# Side-chain changes in a minibinder against acyl carrier protein

The target is a bacterial acyl carrier protein.

Target sequence: MTNLEKYNSAFIEVFEVSEEQLNSELVYQSVNTWDSVGHMQLIAELEDTYDIMMDTDDIIDFSSYEKGKEIMKKYEVEL

Starting minibinder: MKLEDLTNGEEVAIVRDAVSRIQNGEEDPATHVNFVLDALTVVYRRGVIGKAEVSIHFRVLKLYVREVKRR

Here is the predicted structure of the unmutated complex.
Amino acid sequence: MTNLEKYNSAFIEVFEVSEEQLNSELVYQSVNTWDSVGHMQLIAELEDTYDIMMDTDDIIDFSSYEKGKEIMKKYEVEL
Amino acid sequence: MKLEDLTNGEEVAIVRDAVSRIQNGEEDPATHVNFVLDALTVVYRRGVIGKAEVSIHFRVLKLYVREVKRR
């Protein structure tokens, strides 16, 4: 799977969203499943997927699907 | 209860208590996780709690969500 496919799969699995929902409107609390539990589940899933440890500020700043793509560059995950 | 209605000391005490309950497997850990992330963000951005302590609490939250997934 490509890095983007893995990234998308994490969102689909954790938030139970469709591929069509993977866009700039997918932000923290925009869907019921992206609450605090869902947020930490997504972070843990991404850390396990890419074998990284996300910094505290990055975890807090991970506010949207699109913002997350920018954050992942810090960890050399190109999407 | 809204975190905005509490003093900084009360906020931190509530967060630390909620984290402890998650670690101990208290009766509804998911409820505590939902509260703790939002509360940690607020107290961190206010400068009441340092990054090192937040990192420790985030480690607890990540451990919890990983354990739930394995079950």

All structures and outcomes described here are model predictions, and none has been checked by experiment.

## R45K

With R45K installed, the design is predicted to be an equivalent binder, so the starting sequence remains the baseline. R45, on the binder's helix 2, only grazes target I60 and D61, and lysine keeps a faint contact with I60. Exchanging one long, positive side chain for another probably matters little at so loose a contact.

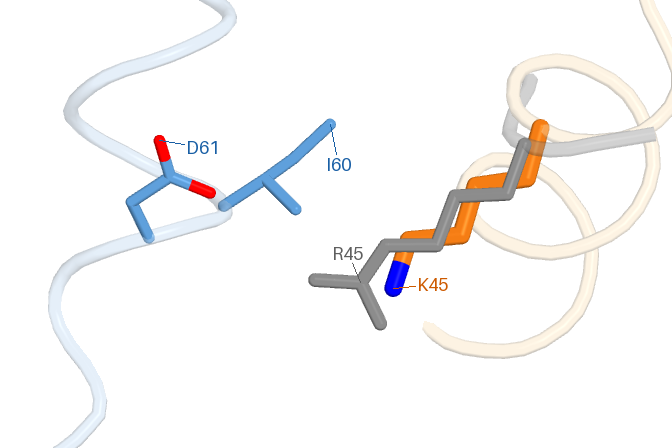
R45K beside target I60 and D61, with the old side chain in gray, the new one in orange and target residues in blue. In every panel, a dashed line is a polar contact in that particular model; the text follows the consensus of the predictions, so the two can differ.

## K51T

K51T is predicted to be neutral for binding and is not kept. K51, on helix 3, forms salt bridges with target D55 and D57 and rests against T56. Threonine retains only the T56 contact, while binder Y44 also comes to touch T56. The bridges may be worth less than they appear, as is common where water competes for charged groups.

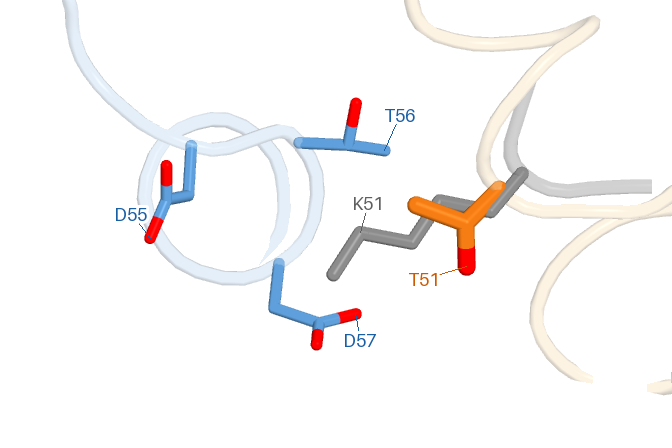
K51T with target D55, T56 and D57.

## V65I

The computed binding call for V65I is no change, and the baseline stands. Both valine and isoleucine at this helix 3 position lie against target M40 and Q41. Elsewhere, binder N34 loses a backbone hydrogen bond to target S36, and binder L37 and L61 part from target H39 and M40, respectively. The site appears to tolerate a slightly larger branched hydrophobe without profiting from it.

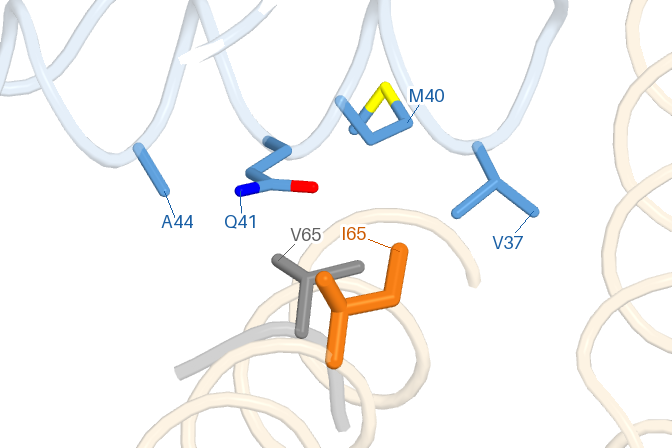
V65I with target V37, M40, Q41 and A44.

## L37N

With L37N installed, the design is expected to be an inferior binder, so leucine stays. From helix 2, L37 nestles against target S36, H39 and M40. Asparagine still meets S36 and M40 and adds a hydrogen bond to the S36 backbone, but it loses H39, and binder L61 loses target M40. The new bond probably cannot repay the cost of putting a polar amide in place of nonpolar packing.

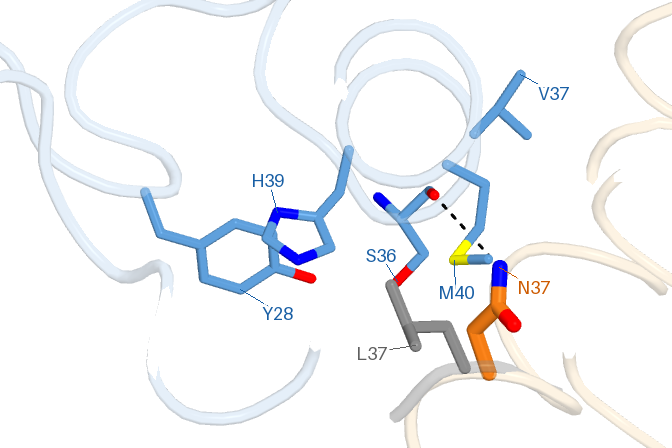
L37N with target Y28, S36, V37, H39 and M40.

## V54A

V54A is predicted to be strongly favorable for binding, and this variant becomes the baseline. V54, on helix 3, touches target T56, whereas alanine makes no lasting target contact. Around it the interface adjusts: binder N34, L37 and Y44 gain contacts with target D35, V37 and T56, respectively. Binder N34 gives up its backbone hydrogen bond to target S36, L37 leaves target H39, and D38 loses its hydrogen bond to target Y28.

One reading is that the smaller side chain lets the helices settle more comfortably onto the target. A residue can touch its partner and still be in the way.

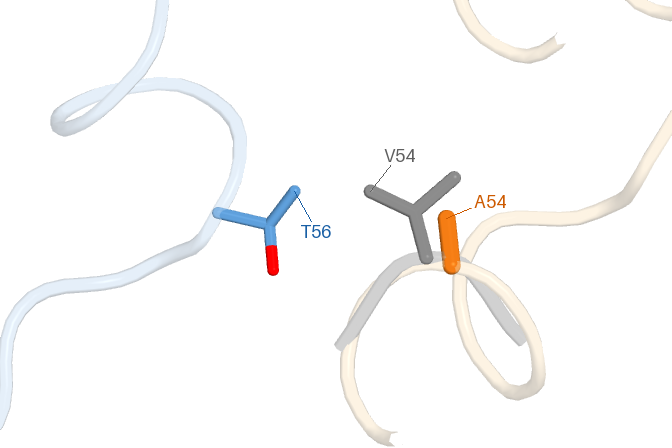
V54A beside target T56.

## K62Y

The modelled binding call for K62Y is a large loss against the V54A baseline, and the change is dropped. K62, on helix 3, runs along target M40, A44 and E47 and forms a salt bridge with E47. Tyrosine still touches M40 and A44 but offers E47 only a hydrogen bond, and binder V65 loses target M40. New contacts from binder D38 and R45 to target Y28 and I60, respectively, do not compensate. Both the missing charge and the rigid ring may be responsible.

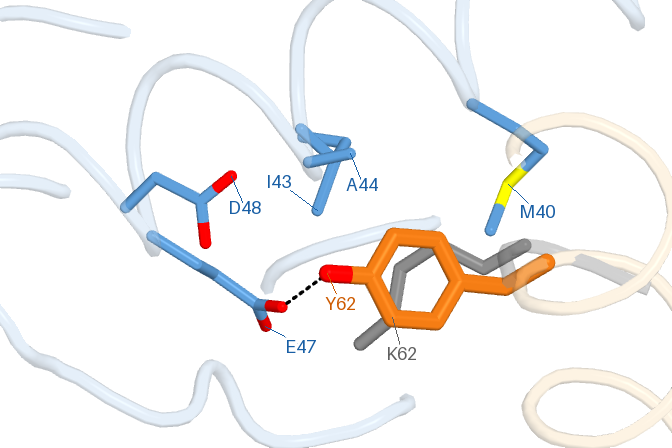
K62Y with target M40, I43, A44, E47 and D48.

## D38L

With D38L installed, the design is predicted to be a far inferior binder, so aspartate is retained. In the baseline, D38 on helix 2 hydrogen bonds to target S36; leucine cannot, and finds no stable partner. Binder N34 also loses its contact with target D35 and its hydrogen bonds to the backbone of S36 and V37, though it gains a different bond to S36.

Farther away, binder R45 forms a salt bridge with target D61, and binder F58 reaches target I59. Disruption of the polar network around S36 seems to outweigh these additions.

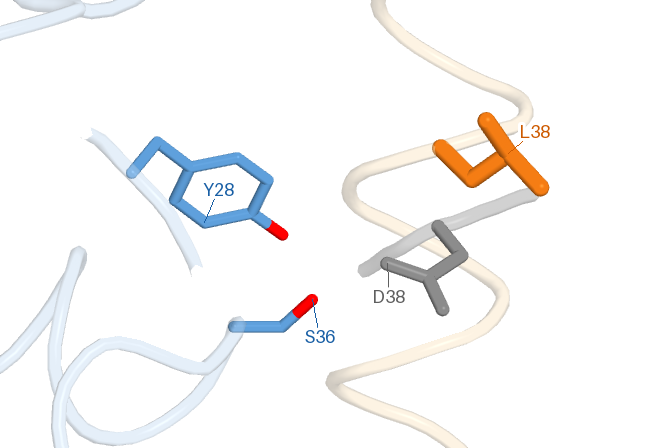
D38L with target Y28 and S36.

## V65Q

V65Q is computed to be strongly unfavorable for binding and is set aside. Binder V65 now sits against target V37, M40 and Q41, but glutamine keeps only V37, and binder N34 slips away from target D35. Given that isoleucine is tolerated in the starting design, this patch seems to need a compact, nonpolar side chain.

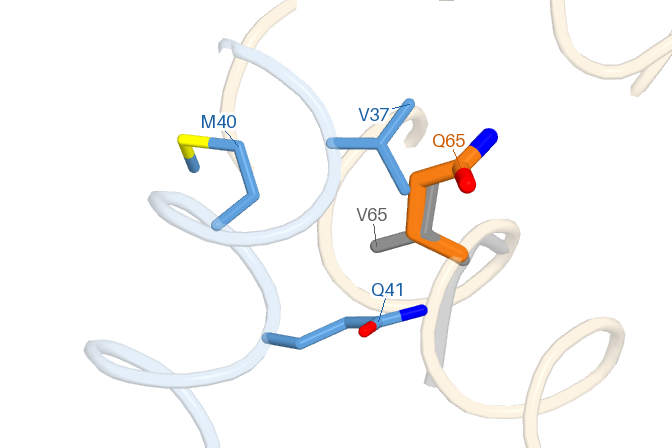
V65Q with target V37, M40 and Q41.

## R71Q

The predicted binding call for R71Q is a gain, making V54A+R71Q the baseline. This residue lies in the loop at the binder's C terminus, where neither arginine nor glutamine holds a contact with the target. The change removes a positive charge, but the contacts do not explain the improvement.

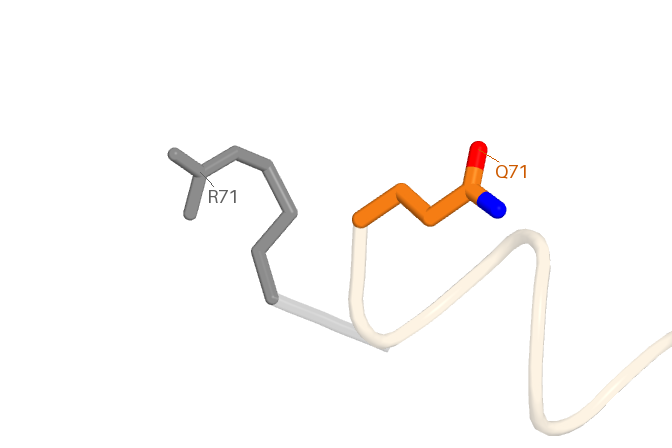
R71Q, with the old binder laid onto the new pose and no target residue near enough to draw.

## A30L

With A30L installed, the design is expected to be a superior binder, and the baseline becomes A30L+V54A+R71Q. On helix 2, alanine and leucine alike only brush target V37, while binder K62 gains a contact with target I43. Leucine may give a little more nonpolar cover at the rim or subtly shift the fit, though the direct contact is too faint to establish either.

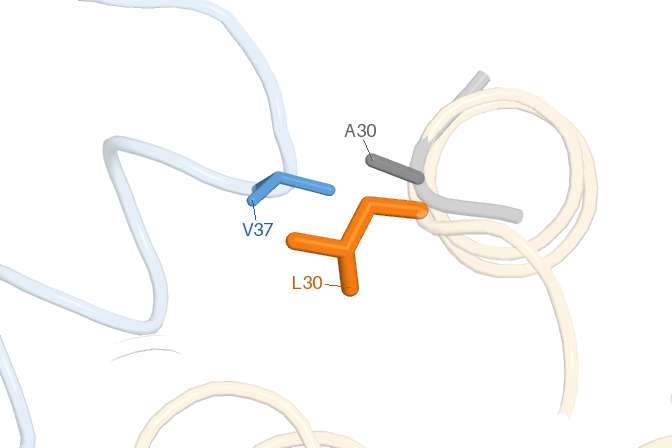
A30L beside target V37.

## K62W

K62W is predicted to be strongly unfavorable for binding, so lysine stays. K62 here spans target M40, I43, A44 and E47, pairing its charge with E47. Tryptophan touches only target M40 and I59, and binder V65 and R66 lose target M40 and A44, respectively. Like tyrosine, it removes the salt bridge and disturbs neighboring packing, which suggests that this site suits a slender chain with a positive tip.

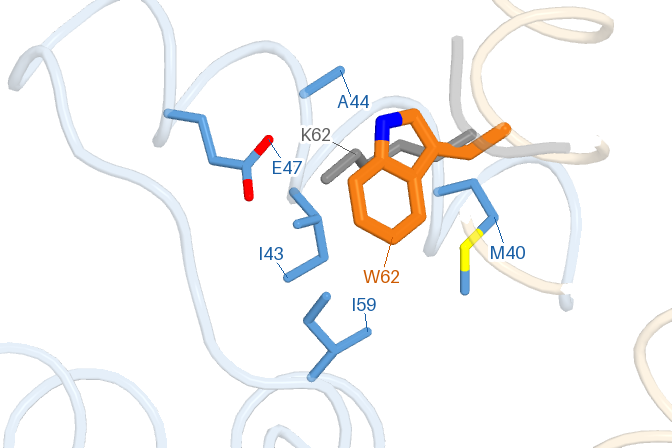
K62W with target M40, I43, A44, E47 and I59.

## K51W

The computed binding call for K51W is no change, leaving the baseline as it is. The salt bridges from binder K51 to target D55 and D57 give way to glancing contacts with D55, T56 and D57. Since both a small threonine and a bulky tryptophan are tolerated here, these bridges look dispensable, unlike the one at binder position 62.

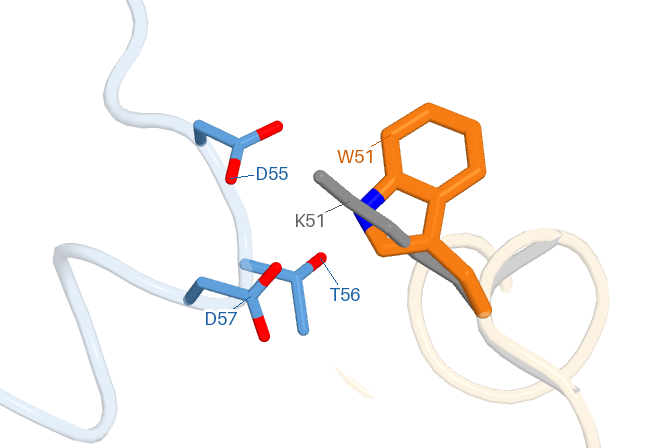
K51W with target D55, T56 and D57.

## R59Q

With R59Q installed, the design is modelled as an equivalent binder, and the change is not carried forward. Although position 59 is on helix 3 next to the interface residue F58, neither arginine nor glutamine engages the target consistently. There is apparently little interaction here to lose.

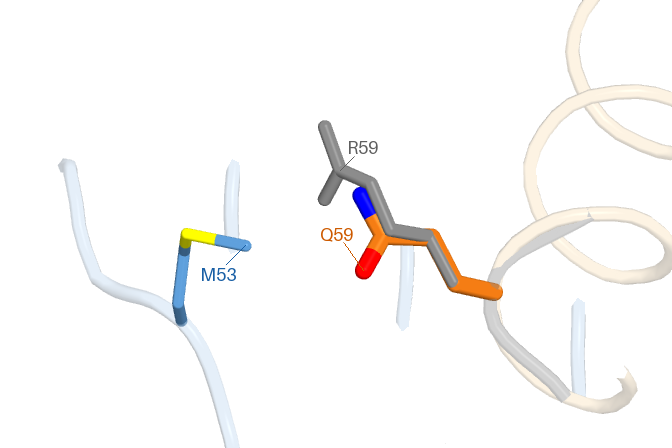
R59Q with target M53.

## D38E

D38E is expected to be neutral for binding, and the baseline keeps aspartate. The hydrogen bond from binder D38 to target S36 is replaced by light contacts with target Q29 and S36. That bond alone is therefore unlikely to explain the large loss with leucine. Glutamate preserves the negative charge and leaves the bonds of binder N34 intact, and either may matter more.

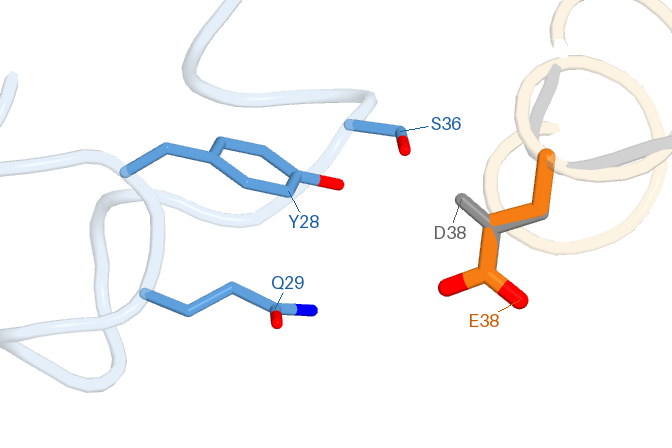
D38E with target Y28, Q29 and S36.

## E27R

The predicted binding call for E27R is no change, so it is not adopted. This binder loop position has no persistent target contact before or after. Even a charge reversal seems to go unnoticed this far from the interface.

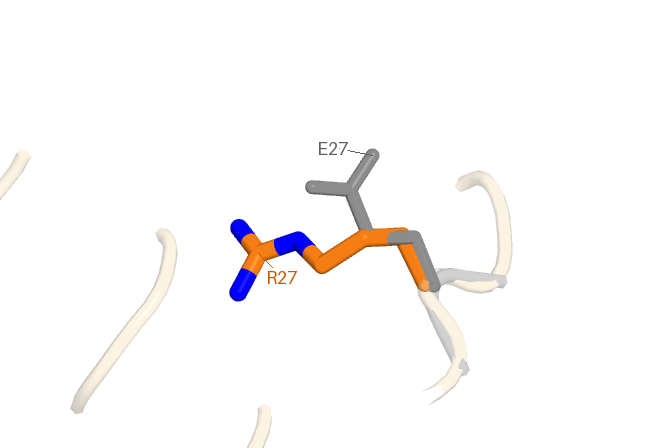
E27R, with no target residue close enough to draw.

## H32D

With H32D installed, the design is predicted to be an inferior binder, and histidine is kept. Neither side chain at this helix 2 position stays in touch with the target, and binder N34 actually gains a hydrogen bond to target D35. The contacts do not account for the loss, though aspartate's low helix propensity is one possible cause.

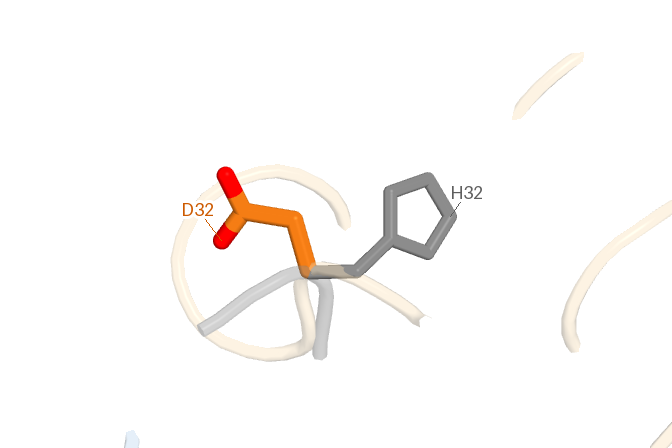
H32D, with no target residue within drawing range.

## The final design and what the target wants

The best design is A30L+V54A+R71Q. It is predicted to bind far better than the starting design, and its interface is modelled with confidence.

Final sequence: MKLEDLTNGEEVAIVRDAVSRIQNGEEDPLTHVNFVLDALTVVYRRGVIGKAEASIHFRVLKLYVREVKRQ

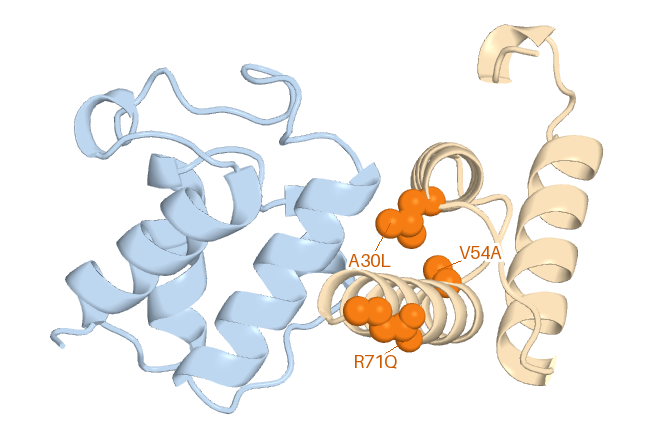
The final complex, with the target in pale blue, the binder in pale orange and the side chains of A30L+V54A+R71Q as orange spheres.

The predictions favor nonpolar packing around target V37 and M40, supplied by leucine at binder position 37 and valine or isoleucine at 65. Beside this patch they favor lysine at 62, whose chain follows target M40, I43 and A44 and whose charge meets E47. Near target S36 they prefer an acidic residue at binder position 38, alongside N34 and its hydrogen bonds to the target backbone.

Binder Y44, S55 and F58 hold the region around target T56 and I60, although no variant probes their individual worth. Nearby, alanine is much preferred to valine at binder position 54. Leucine at 30 and glutamine at 71 are also favored, for less evident reasons, while positions 27, 45, 51 and 59 accept the replacements tried.

The predictions argue against polar amides at binder positions 37 and 65, aromatic rings at 62, leucine at 38 and aspartate at 32. Overall, they favor a well-seated nonpolar patch with its polar neighbors intact over simply adding contacts.